# Nanobody edits against YqgQ

The target is YqgQ from Schleiferilactobacillus.

Target sequence: MPGDIKLRNLYDVQQLLEKFGILVHLGKRLWDIELMTIELEHVYTAGLLDAKIYVKARAVLRRERENELRQQPKNHESSEQQHGR

Starting nanobody, numbered sequentially along the chain: QVQLQESGGGLVQPGGSLRLSCAASGSISSDDSVGWYRQAPGKQREPVAISEPGGKPQYAEPVKGRFTISRDNAQNKVYLQMNSLKPEDTAVYYCWLFDDSQQPPSWGQGTQVTVSS

Computed backbone of the complex, before any changes:
């Protein structure tokens, strides 16, 4: 954290956005990823974010969205283990 | 890159209805995610309605049963039907589009909705 921004996963991008006062926690991972992508674009187009950091963060969000979309149609034990029992 | 423009906002009394429209400058694919979010004064932006590829539309808890997202791919539009409006629905409403390509996501300029008695 101090000194370098590490952008390897969704949590790291979330922490990046929190530095700009942006908290995304909508209760569904896919929703979080998509809103975080929109907010990242706002921060970047406002000139507040270095292009290299933006590209890395965008790549993480794209990967996480693809992963999340791949899992949603199926809801077996891994994700859907609903808690209603 | 697709550009989005919202319309349909305005002043309405509690219990009233509004239909927001979001016009896209290009094609909206069934593979695109589309949605609406809103921002009230002094609050962070929050989701309202989200339509993901291959899934049912999802709604934020405060608007479930009152708002309906829909789209018209032939006209490249996304809609938000808002019924039983309440003062707490007062906000600027934004449309957004997120396609599966390498392009940045698109969002609109916003339209003001004010619910006041």

All structures and effects of edits described here are computational predictions, not measurements.

## F98Y and P104I

The starting nanobody is the first reference, the best design so far against which a mutant is compared. It has no confident pose, so F98 and P104, both in its CDR3, have no known partners. With F98Y and P104I together, predicted affinity falls. The mutant's placement is also uncertain, so contacts offer no explanation.

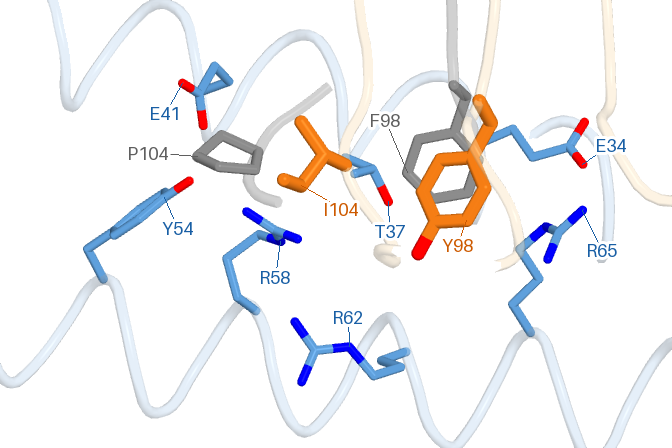
F98Y and P104I near target E34, T37, E41, R58, R62 and R65, with old side chains gray, new ones orange and target residues blue. The close-ups each come from a single predicted structure, whose polar contacts are dashed; some don't hold up in repeat predictions, and the text doesn't count them.

## E52D

This edit shortens an acidic side chain in the binder's CDR2, whose contacts are still undefined. Predicted binding is essentially unchanged. No reliable pose emerges, so the mutant says little about the preferred length here, and the reference keeps E52.

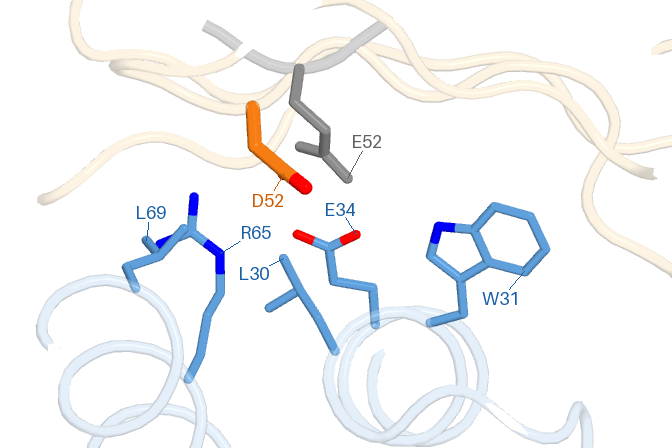
E52D with target L30, W31, E34, R65 and L69.

## Q58D and Q102E

Two binder glutamines without assignable contacts become acidic, Q58D in CDR2 and Q102E in CDR3. Predicted affinity rises sharply, and this mutant becomes the reference.

The nanobody now has a defined pose. Its D58 forms a salt bridge with target K28 and rests against target W31, while its E102 pairs with target R62. Complementary charges on separate loops plausibly fix the orientation, though neither edit can be credited alone.

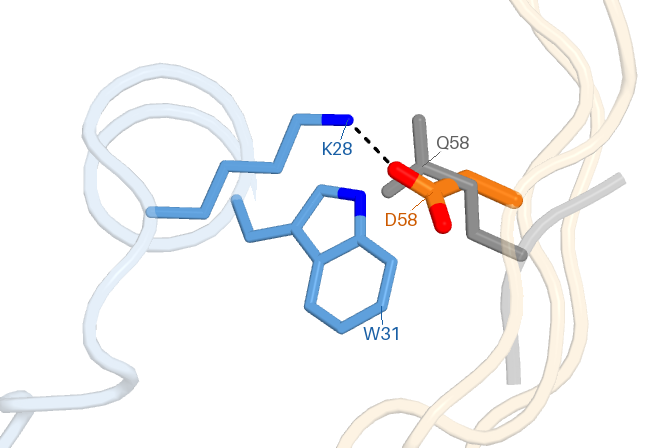
Q58D with target K28 and W31.

## S33W and E102D

In the reference, S33 of CDR1 hydrogen-bonds to target R65, and E102 makes the salt bridge to target R62. The combination of S33W and E102D is predicted to be severely damaging. The model no longer places the nanobody with confidence. Tryptophan may crowd the interface and aspartate may have too little reach, but this mutant cannot separate those possibilities.

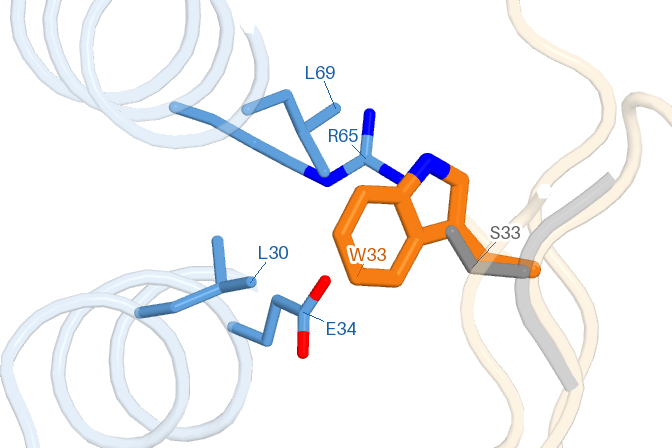
S33W overlaid on the reference pose, with target L30, E34, R65 and L69.

## E102G

E102G removes the binder side chain that pairs with target R62. Predicted binding is reduced.

G102 only grazes target R58 and R62. Binder P105 gains contact with target I38, but framework R45 loses its bonds to target E39 and H42, and Q44 loses its hydrogen bond to the backbone of target L23. These distant changes suggest that the lost charge or glycine's flexibility shifts how the whole nanobody sits.

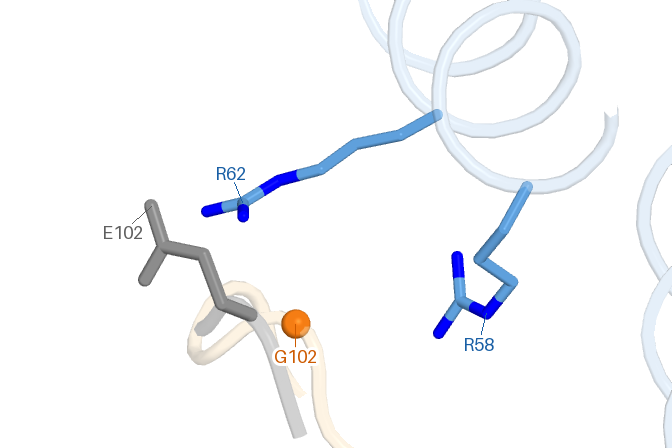
E102G with target R58 and R62.

## S33N

S33N puts an amide in place of the binder hydroxyl that bonds to target R65. Predicted affinity falls steeply, and no dependable pose remains. Asparagine can also form hydrogen bonds, so polarity alone seems insufficient. The site probably needs serine's small size or exact geometry.

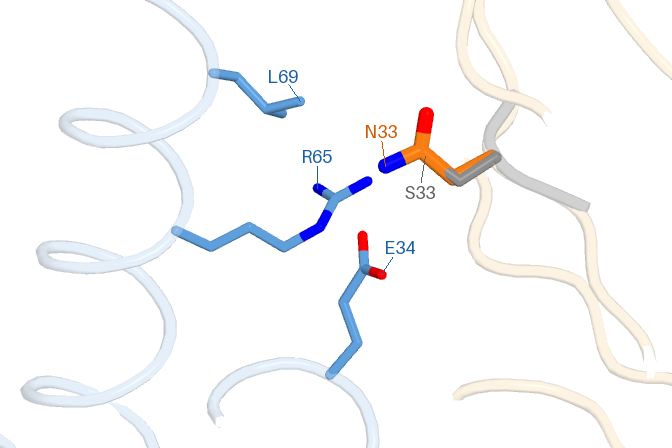
S33N overlaid on the reference pose, with target E34, R65 and L69.

## Y59K and P104L

Binder Y59, in CDR2, only brushes target W31, while P104 lies against target E41. Together, Y59K and P104L are predicted to be damaging.

K59 stays marginal, and L104 just reaches target R58. Binder Q103 and P105 gain packing, and E52 is no longer close to the like charge of target E34, but the bond from binder S33 to target R65 disappears. That loss may outweigh the gains, although it cannot be traced to either edit.

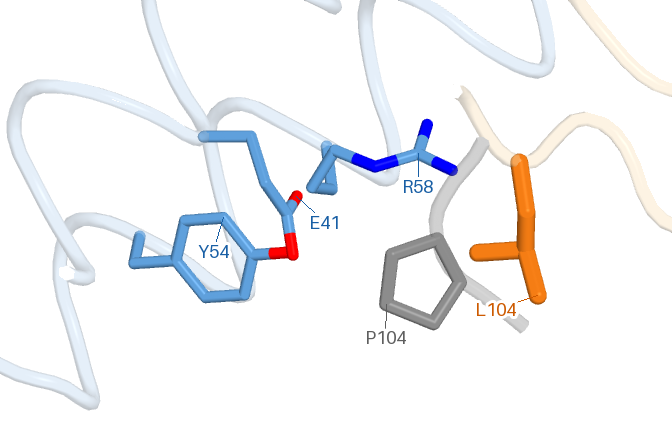
P104L with target E41, Y54 and R58.

## F98K

The binder's F98 ring packs against target T37 and R65, and F98K swaps it for a positively charged chain. Predicted affinity falls.

K98 hardly meets target R65, and new contacts elsewhere, including a hydrogen bond from binder D58 to target W31, do not compensate. Lysine probably suffers both from lacking a flat packing surface and from sitting near an arginine.

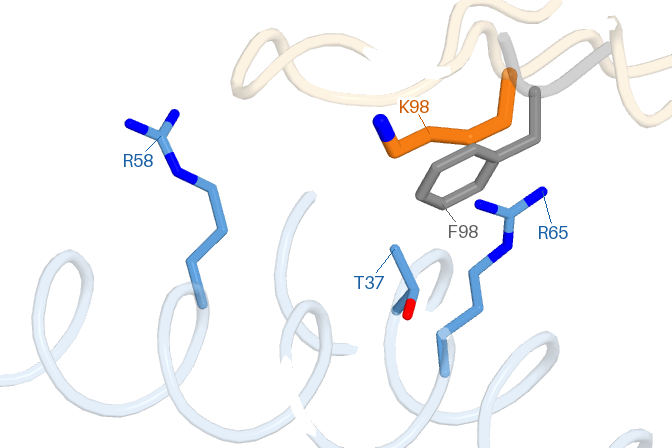
F98K with target T37, R58 and R65.

## G54A and E102Q

G54, in the binder's CDR2, makes a backbone-to-backbone hydrogen bond with target N75, and E102 pairs with target R62. With G54A and E102Q, predicted binding is reduced.

Neither new residue holds a steady contact. Binder D100 now packs on target R62, while Q44 lets go of target L23. Alanine may restrict a backbone shape that glycine allows, and glutamine lacks the charge for a salt bridge, so either could be responsible.

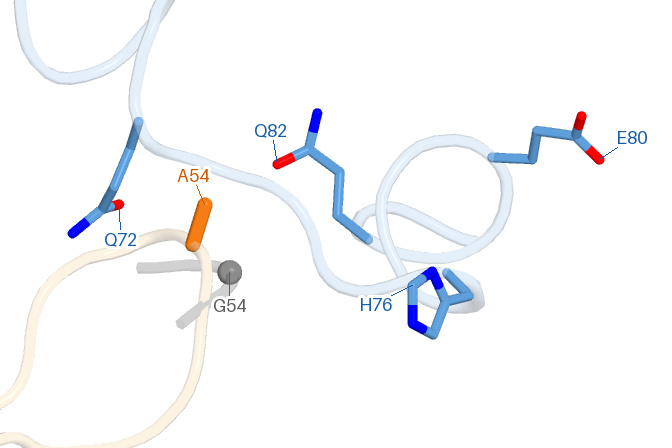
G54A with target Q72, H76, E80 and Q82.

## P53F

P53F places an aromatic ring in the binder's CDR2, where proline makes only glancing contact with target Q72. The edit is predicted to be damaging.

F53 finds no stable partner, and the hydrogen bond to target H42 passes from binder R45 to binder Y37. The ring seems to add bulk without useful packing, though the contacts do not clearly explain the decline.

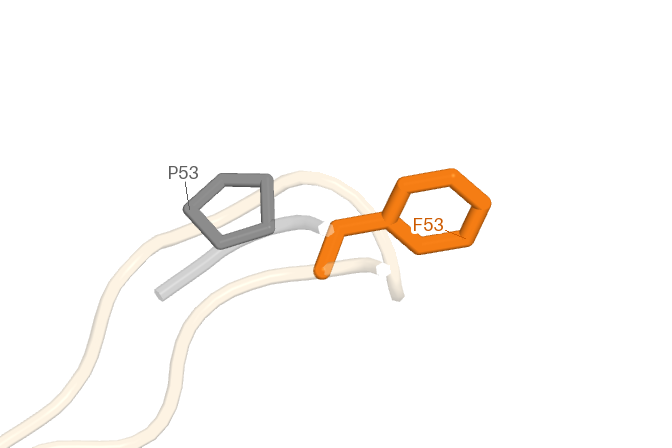
P53F with the earlier binder overlaid on the mutant's pose and no target residue close enough to draw.

## S33W

Here S33W alone replaces the serine that bonds to target R65. Predicted binding is greatly reduced, and the pose again becomes uncertain. This edit is therefore enough to account for the earlier result with E102D, whose own effect remains unknown. Both larger residues tried at binder position 33 disrupt the model, which suggests a tight space.

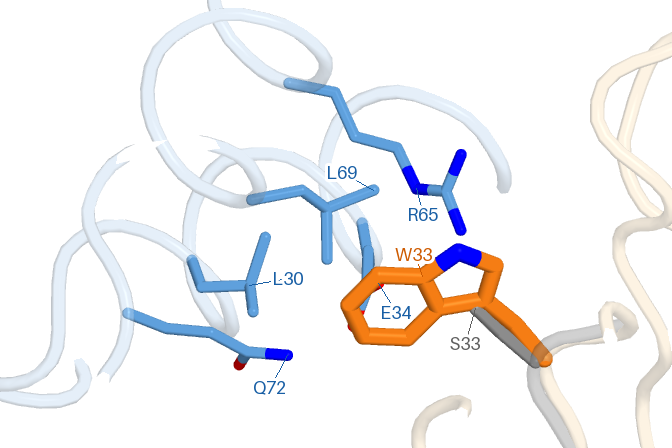
S33W overlaid on the reference pose, with target L30, E34, R65, L69 and Q72.

## E52Q

Binder E52 packs against target L30 and L69 and forms a salt bridge with target R65, but also lies near the like charge of target E34. E52Q neutralizes it while keeping its shape. Predicted affinity falls.

Q52 hydrogen-bonds to target E34 and the backbone of target L30, and packs on both. However, the salt bridge is gone, as is the bond from binder Q44 to target L23. Attraction to target R65 apparently matters more than relief from the nearby acid.

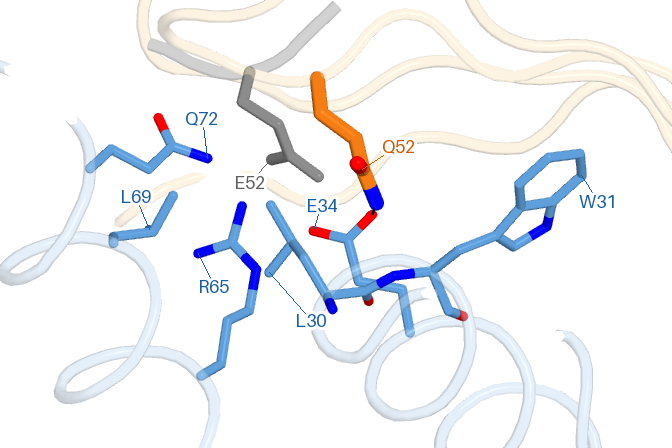
E52Q with target L30, W31, E34, R65, L69 and Q72.

## P104Q

P104Q exchanges the CDR3 proline that rests on target E41 for a flexible, polar residue. Predicted binding is improved, and the mutant becomes the reference, retaining D58 and E102.

Q104 only skims target R58 and R62, but neighboring binder Q103 now packs on that R62. Binder Q44 loses its bond to target L23, and F98 leaves target T37. Removing proline may let the loop settle differently. Yet the Y59K and P104L mutant gains the same Q103 contact, so that contact is at most a partial explanation.

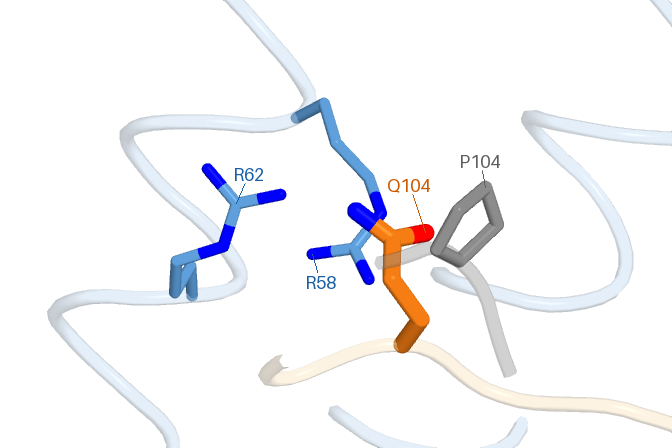
P104Q with target R58 and R62, the earlier binder overlaid on the mutant's pose.

## E102G with Q104 in place

In the new reference, binder E102 has no steady contact with the target. When E102G is made in this setting, predicted affinity falls sharply.

G102 lightly touches target R58 and R62. Binder Q44, R45 and F98 gain contacts, while Y37 loses its packing on target L35. A lost salt bridge cannot explain this result. Glutamate may instead supply longer-range attraction to the target's arginines, or glycine may leave CDR3 too mobile.

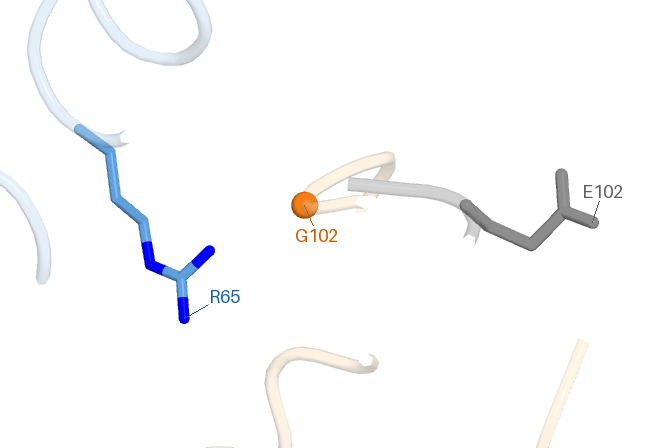
E102G with target R65, the earlier binder overlaid on the mutant's pose.

## P53A

Binder P53 now has no lasting target contact, and P53A replaces its ring with a methyl group. The edit is predicted to be advantageous and is carried into the reference.

A53 has no steady partner either, and no other contacts change, so the interface does not explain the gain. Given the result with phenylalanine, CDR2 may prefer a residue here that is both small and less constrained than proline.

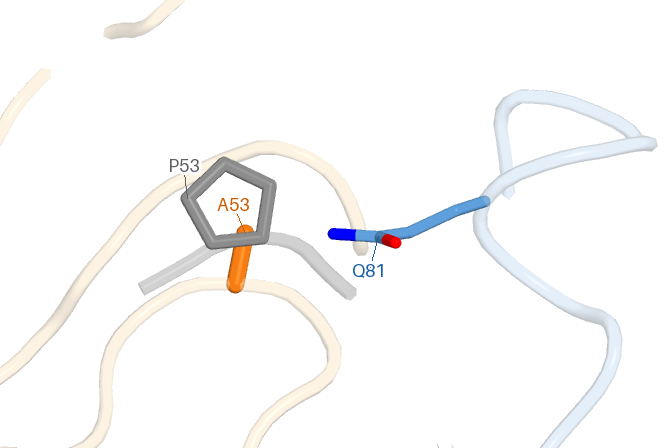
P53A with target Q81.

## E102G and Q104P

In the reference, binder E102 has no persistent partner and Q104 just grazes target R58. E102G with Q104P, which restores the original proline, is predicted to be strongly damaging.

P104 returns to target E41, and G102 makes only faint contact with target R58 and R62. Binder R45 and F98 gain packing, but Q103 loses its packing on target R62. The result agrees with the earlier single edits at both positions, though their shares here are unknown.

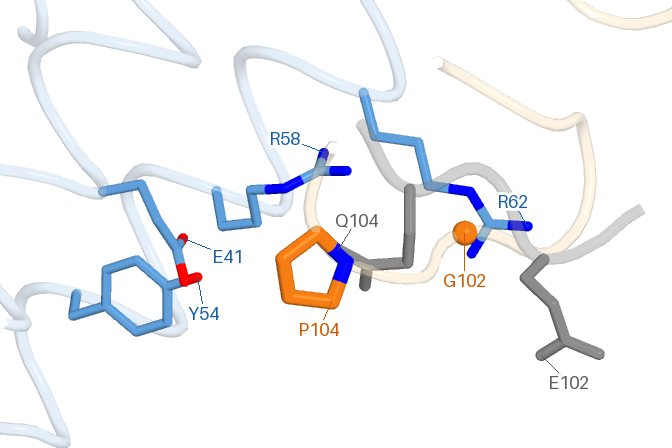
E102G and Q104P with target E41, Y54, R58 and R62.

## The final design

The best design overall carries P53A, Q58D, Q102E and P104Q. It has a confident modelled interface and far better predicted binding than the start.

Final sequence: QVQLQESGGGLVQPGGSLRLSCAASGSISSDDSVGWYRQAPGKQREPVAISEAGGKPDYAEPVKGRFTISRDNAQNKVYLQMNSLKPEDTAVYYCWLFDDSEQQPSWGQGTQVTVSS

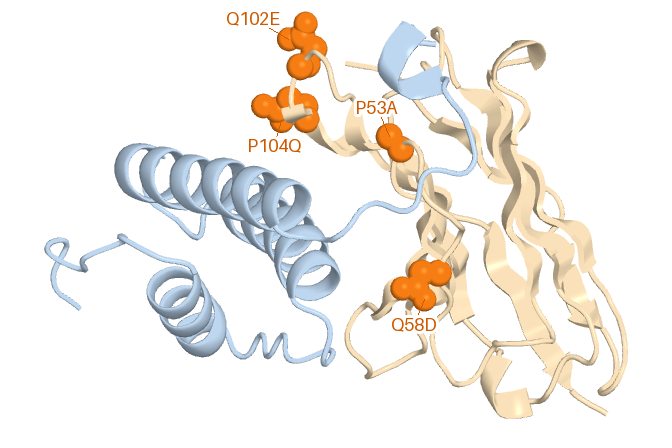
The final complex, with the target pale blue, the binder pale orange and side chains that differ from the start as orange spheres.

## What YqgQ wants from a binder

The predictions favor a close fit around target R65, with a small hydroxyl at binder position 33, an acid at 52 and an aromatic ring at 98. They also favor the acidic pair of binder D58, which pairs with target K28, and E102, which matters even without a steady contact.

Aromatic and nonpolar residues cover the target's helical face, although none of the following is tested by an edit. Binder Y37, W96 and W107 surround target I38, P47 and I50 pack on target W31, and P105 meets target T37. Among the polar contacts, also untested, binder R45 bonds to target E39 and H42, Q44 to the backbone of target L23, and the Q103 backbone to target R58.

In the loops, the predictions prefer alanine at binder position 53 and glutamine at 104 over proline. They disfavor larger residues at 33, a bulky ring at 53, lysine at 98, neutralizing 52 and glycine at 102. Extra contacts alone are a poor guide, since many mutants gain some while predicted affinity falls.